Client: The site on my target, a DUF1902 domain-containing protein from Gammaproteobacteria, features a tryptophan on a strand, near a helical stretch rich in acidic residues.

The target is: MQIPTEVASSVGQPRLASVSEPRHRALTVQLTLEPQRPRSRKPHQARTVIEAHCLKPFEMEQQNNGDYHIEVPATSDEQLDEMMDDLIDETHRIASDKACWVETLITDPATGQAWD

My starting minibinder is: QSREERRFLRRIKKDTVREYRRRERRAEEEGEEVDEEVEERLALQSFNEIAEQFRGTEDYQRFKGALGEVYREILRQIQGARGRLRRRQ

In silico complex, binder last:
Amino acid sequence: MQIPTEVASSVGQPRLASVSEPRHRALTVQLTLEPQRPRSRKPHQARTVIEAHCLKPFEMEQQNNGDYHIEVPATSDEQLDEMMDDLIDETHRIASDKACWVETLITDPATGQAWD
Amino acid sequence: QSREERRFLRRIKKDTVREYRRRERRAEEEGEEVDEEVEERLALQSFNEIAEQFRGTEDYQRFKGALGEVYREILRQIQGARGRLRRRQ
């Protein structure tokens, strides 16, 4: 039970319940991958792994321009910041494992906030 | 490692890689063979230039102790340390 709303005396005290409930944040991810060596075909492989490992858990949907839409369930702005830094770090780890350079830009189009 | 440190080190890595790739392309355009020795030279030059751009910042002063490892990581990636043996054969 994640919510104690049946407690009448606590109706005006949503501080714990509202903080503990995730809110889905609609974000855009721009993912640029380049091979560390000329003529490598590893960027496709790295992209596939990043999609499966980092993006699909957030209900990934690829847009016509190649960017990704994701839905991130965060309980606070601070948790969102941490989740986005972790996501970016993981994309760097995967790219490095596949001998690729990566730039990952995450944007919240509703607020203009960005992570890179 | 704190979130602030992670972001700063990521910024240094990103800028250094961009500068390295620029210098690598220039070297190839000028006909220079980009072998392991040249890669190391360009990586170090790129890293030093980017680090110098940040020397006056609070983040640099706070986190400069971690920059040596960032440089080593970048160099390993450039020279393909994980696949180095295959390339040497």

Consultant: That tryptophan is W101. All structures here are computed, and effects on binding are inferred from those models, not measured. Each mutant is compared with the working design, the best so far.

Client: On the binder's first helix, R21 lies against target W101 and E34, forming a salt bridge with E34. What does R21->E do?

Consultant: It is predicted to be very harmful. No reliable complex emerges, possibly because the new carboxylate repels E34.

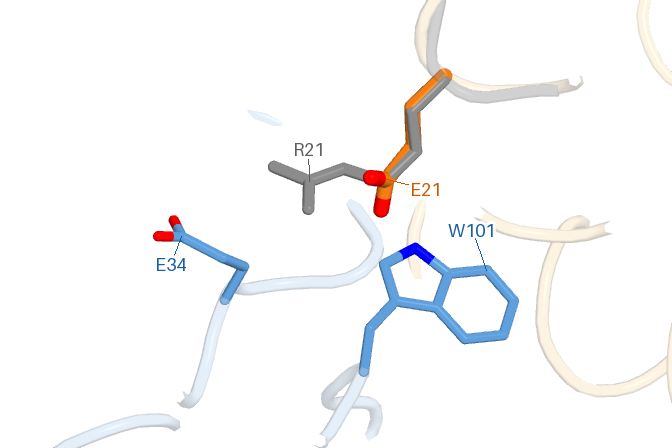
R21->E overlaid on the earlier pose near E34 and W101, with the old side chain gray, the new orange and target residues blue. Throughout, dashed lines are the polar contacts of just the one model drawn; the discussion ignores those that don't recur across predictions.

Client: Binder R6 forms salt bridges with target D86 and D89. What about R6->K together with R21->E?

Consultant: The pair is predicted to impair binding severely, again leaving the placement uncertain. R21->E does that alone, so we learn little about lysine at 6.

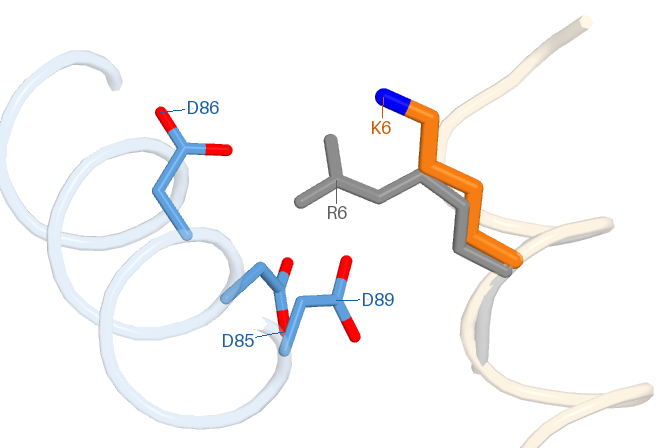
R6->K overlaid on the earlier pose near target D85, D86 and D89.

Client: And R21->Y, putting a ring beside target E34 and W101?

Consultant: That is predicted to be very harmful, with no dependable binding arrangement. A broad, rigid ring may fit poorly where a flexible chain lay.

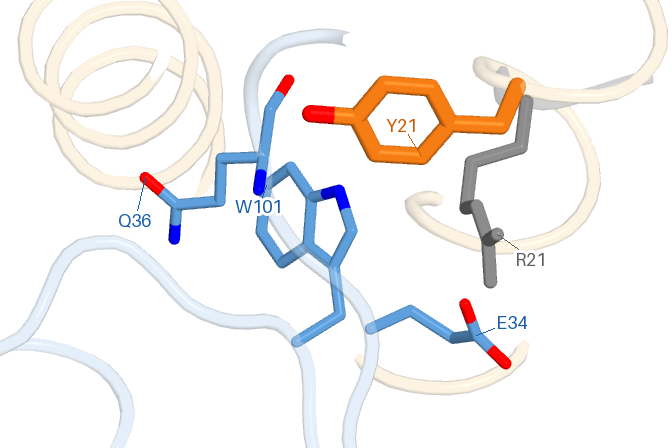
R21->Y overlaid on the earlier pose near target E34, Q36 and W101.

Client: Suppose those same arginines change by R6->Y and R21->K?

Consultant: This mutant is predicted to impair binding. K21 still reaches target E34 and W101, while Y6 trades salt bridges for hydrogen bonds to D89 and the D85 backbone. Binder R10 also loses its links to D89 and H92. Weaker charge pairing may be responsible, though neither mutation is isolated.

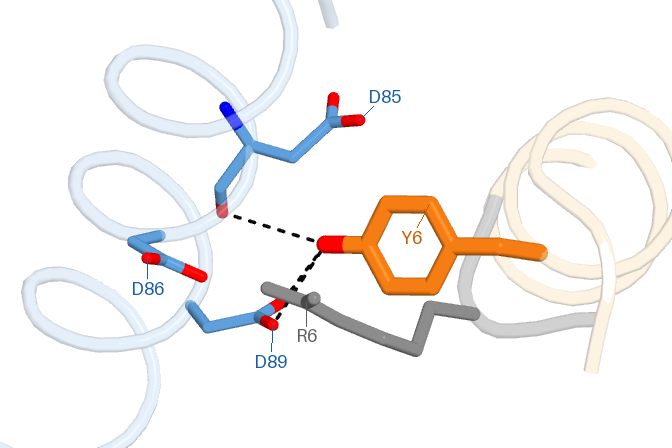
R6->Y near target D85, D86 and D89.

Client: Binder K14 touches target E103 and pairs with D116, while G68, in the third helix, has no lasting contact. What about K14->V with G68->V?

Consultant: Together they are predicted to improve binding, and both enter the working design. V14 keeps the E103 contact without the salt bridge, V68 stays off the target, and binder Q77 gains a hydrogen bond to target Q36. A compact side chain may suit 14, or replacing glycine may steady the helix; their shares are unknown.

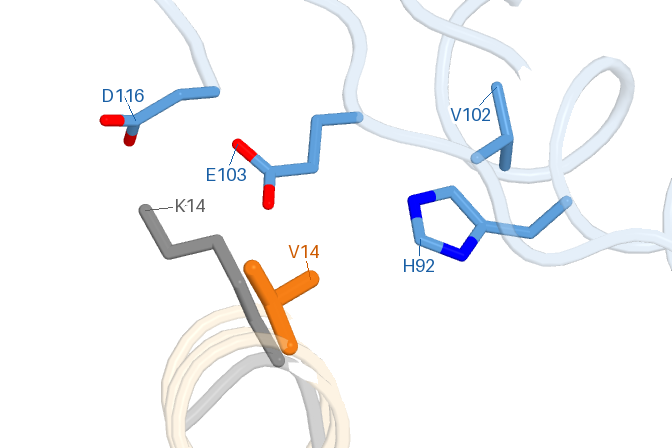
K14->V near target H92, V102, E103 and D116.

Client: E24, on the binder's first helix, makes no regular target contact. Does E24->R matter?

Consultant: It is predicted to be helpful and is carried forward. R24 makes no regular contact either, but binder R7 gains a salt bridge to target D81, while the Q77 bond to Q36 disappears. Extra positive charge may suit this acidic site from a distance.

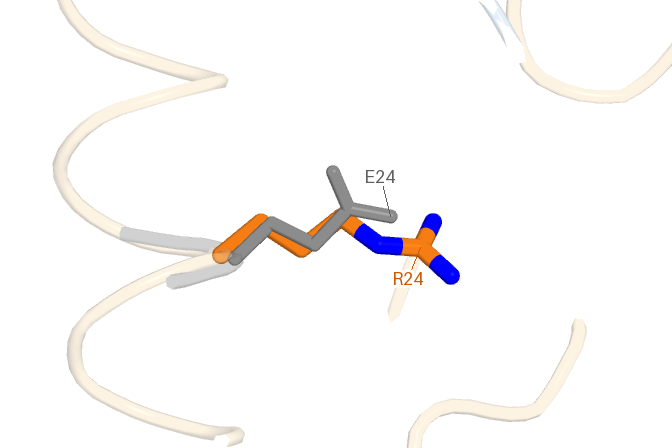
E24->R, with no target residue close enough to draw.

Client: Its neighbor R23 is also clear of the target. What about R23->L?

Consultant: The prediction is that it is harmless, with no gain, so R23 stays. Leucine remains outside the interface, and evidently not every positive charge counts.

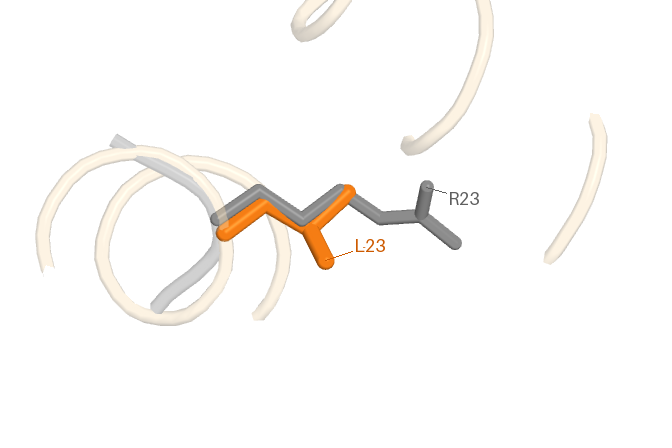
R23->L, with no target residue close enough to draw.

Client: Binder R3 rests against target E82 and forms a salt bridge with D85, and V14 touches E103. How do R3->N and V14->Y fare?

Consultant: They are predicted to impair binding greatly. N3 only grazes target E78 and E82. Y14 meets D116 and hydrogen-bonds to H92, while binder R10 loses H92 and Q77 loses its bond to target S96. The lost charge, crowding by the ring, or both could explain it.

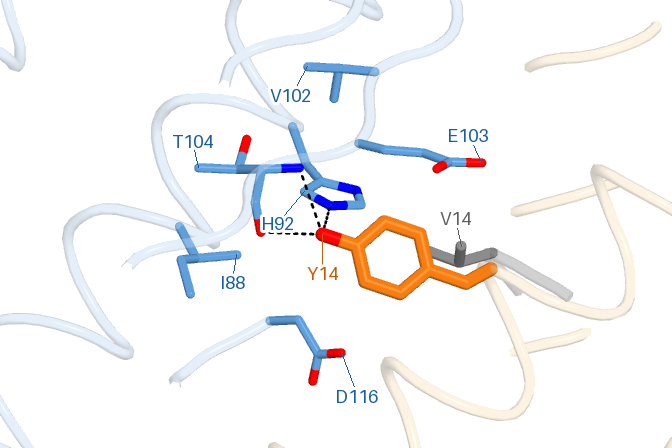
V14->Y near target I88, H92, V102, E103, T104 and D116.

Client: Binder R10 pairs with target D85 and D89, lies against I88 and H92, and hydrogen-bonds to the D116 backbone. Loop residue R82 has no stable contact. What about R10->H with R82->K?

Consultant: The combination is predicted to be very harmful, and yields no trustworthy complex. Histidine is shorter and mostly neutral, making R10->H the likelier cause, although it is not tested alone.

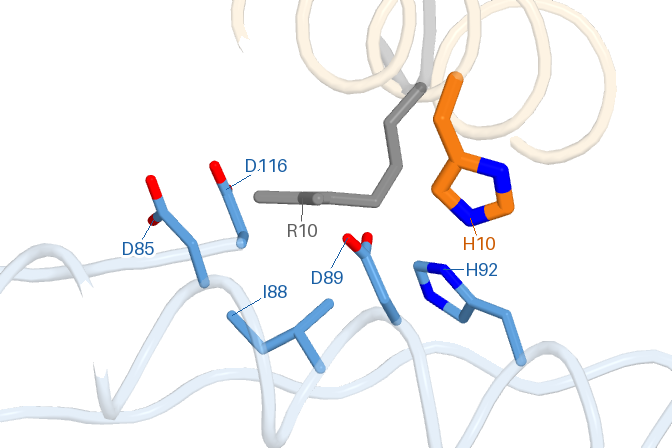
R10->H overlaid on the earlier pose near target D85, I88, D89, H92 and D116.

Client: In the working design, binder R11 forms a salt bridge with target D116. What does R11->Q do?

Consultant: By itself it is predicted to impair binding sharply. Glutamine holds no consistent contact, and a new bridge from binder R3 to target D81 does not compensate. With K14 already replaced, D116 may depend on R11 for a positive partner.

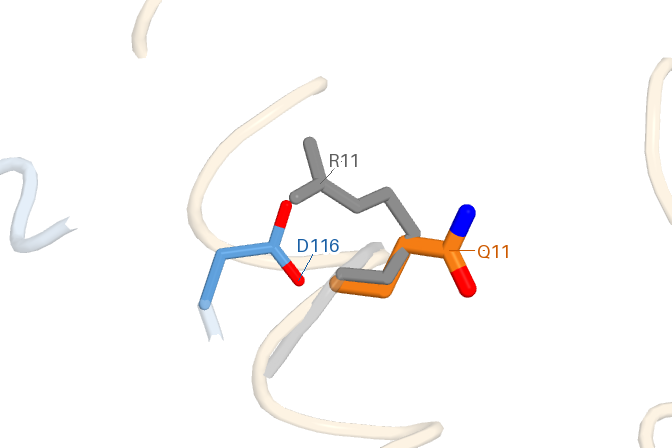
R11->Q near target D116.

Client: Binder R7 pairs with target D81 and D85, while loop residue L85 of the binder sits off the interface. How about R7->K with L85->F?

Consultant: That mutant is predicted to be harmless but no better, so it is not kept. K7 touches D85 without the salt bridges, and F85 stays away. Perhaps retaining a positive charge there is enough.

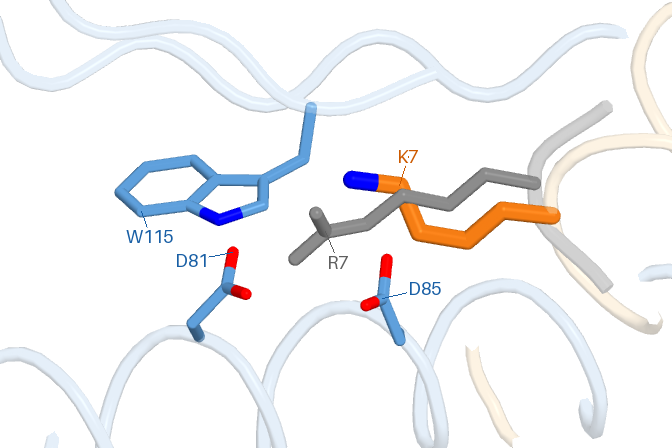
R7->K near target D81, D85 and W115.

Client: In the binder's third helix, Q77 touches target Q36 and W101 and hydrogen-bonds to S96. What about Q77->E?

Consultant: It is predicted to improve binding and joins the working design. E77 keeps the Q36 and W101 contacts, but hydrogen-bonds to W101 instead of S96. A carboxylate is a good acceptor for the tryptophan's ring NH, which may outweigh adding negative charge near an acidic target.

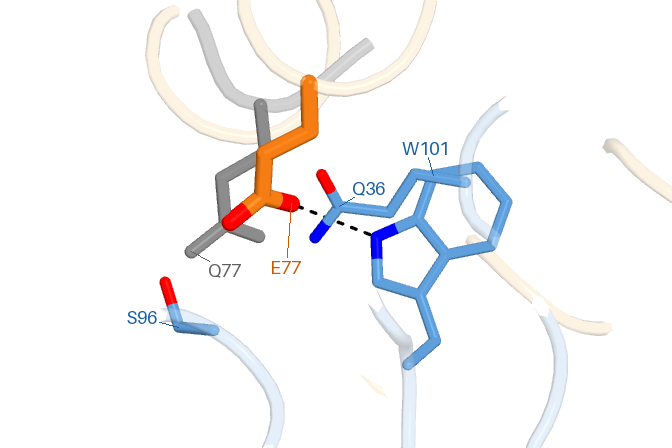
Q77->E near target Q36, S96 and W101.

Client: What if the binder's non-contacting L85 shrinks, by L85->A?

Consultant: This is predicted to be harmless, with no benefit, and leucine stays. Alanine also misses the target, so size probably matters little here.

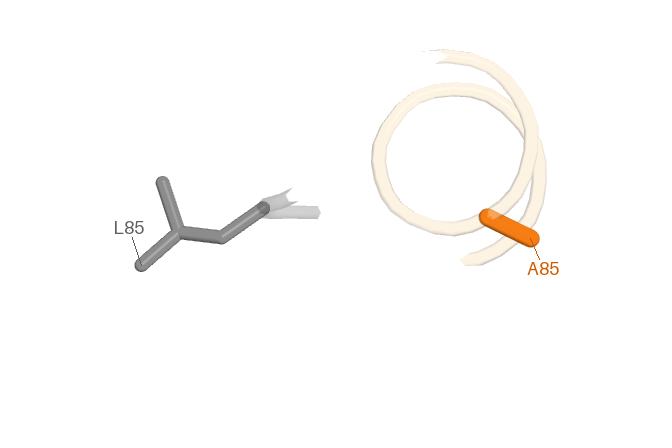
L85->A, with the old binder overlaid on the new pose and no target residue close enough to draw.

Client: Binder R21 still touches W101 and pairs with E34 on the target. What about R21->L?

Consultant: Leucine is predicted to be harmless, though not an advance, so R21 remains. L21 lies against both residues without a salt bridge; elsewhere, binder R6 loses its bridge to D86 and R7 settles against D85. In this background at least, nonpolar contact seems sufficient at 21. The earlier glutamate and tyrosine may have clashed in charge and shape, respectively.

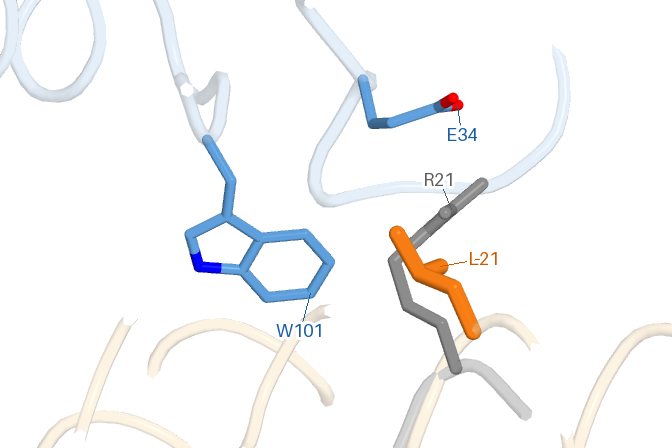
R21->L near target E34 and W101.

Client: Binder E4 and E49, in the first and second helices, have no persistent target contacts. What about E4->Q with E49->L?

Consultant: They are predicted to be harmless, changing little, and are not adopted. Neither new residue engages the target, so removing negative charge is no general recipe.

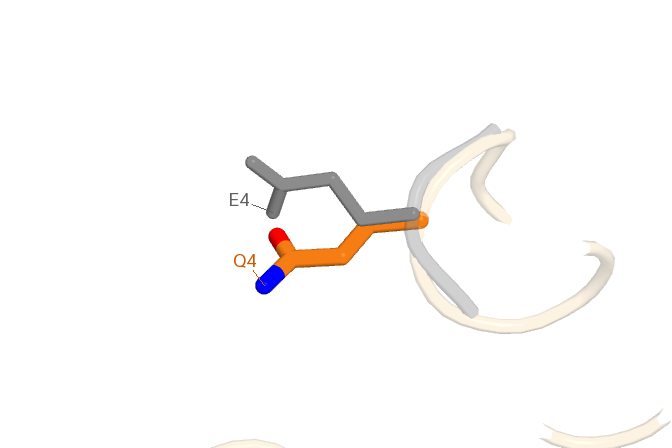
E4->Q, with no target residue close enough to draw.

Client: Binder R6 pairs with target D86 and D89, and R7 with D81 and D85. What happens with R6->Q and R7->I?

Consultant: The pair is predicted to be very harmful, and the binder finds no convincing position. Removing both charges probably leaves those aspartates poorly matched, though the effects cannot be separated.

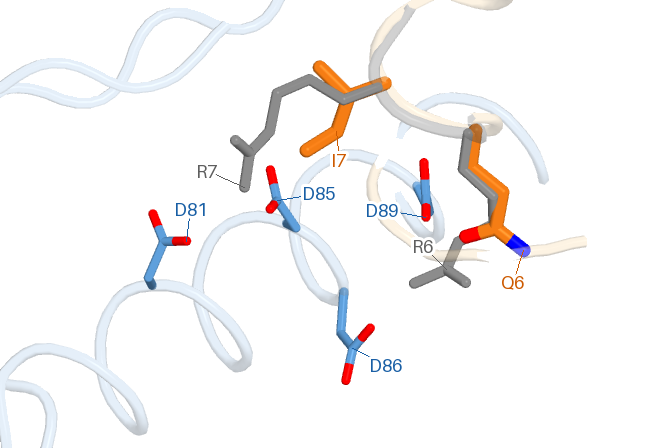
R6->Q and R7->I overlaid on the earlier pose near target D81, D85, D86 and D89.

Client: Which design comes out best?

Consultant: The one carrying K14->V, E24->R, G68->V and Q77->E, which is predicted to bind far better than the start, with a confidently modelled interface.

Its sequence is: QSREERRFLRRIKVDTVREYRRRRRRAEEEGEEVDEEVEERLALQSFNEIAEQFRGTEDYQRFKGALVEVYREILREIQGARGRLRRRQ

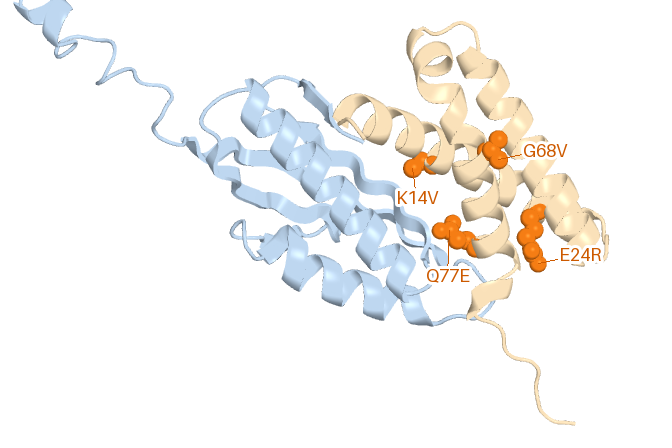
The final complex, with the target pale blue, the binder pale orange and side chains that differ from the start as orange spheres.

Client: So what does this target want from a binder?

Consultant: The predictions favor a positively charged helix face. Binder R3, R6, R7 and R10 meet target D81, D85, D86 and D89, while R11 pairs with D116 and R18 with E103. R11 has the clearest individual support; lysine appears tolerated at 7. Compact valine suits 14, and arginine at 24 helps without direct contact.

Around target W101, they favor nonpolar contact from binder V17, Y20, I78 and arginine or leucine at 21, plus glutamate at 77 to accept a hydrogen bond. Avoid glutamate or tyrosine at 21 and glutamine at 11. On evidence from combined mutations, also be wary of a bulky ring at 14 and of removing positive charge from 3, 6, 7 or 10.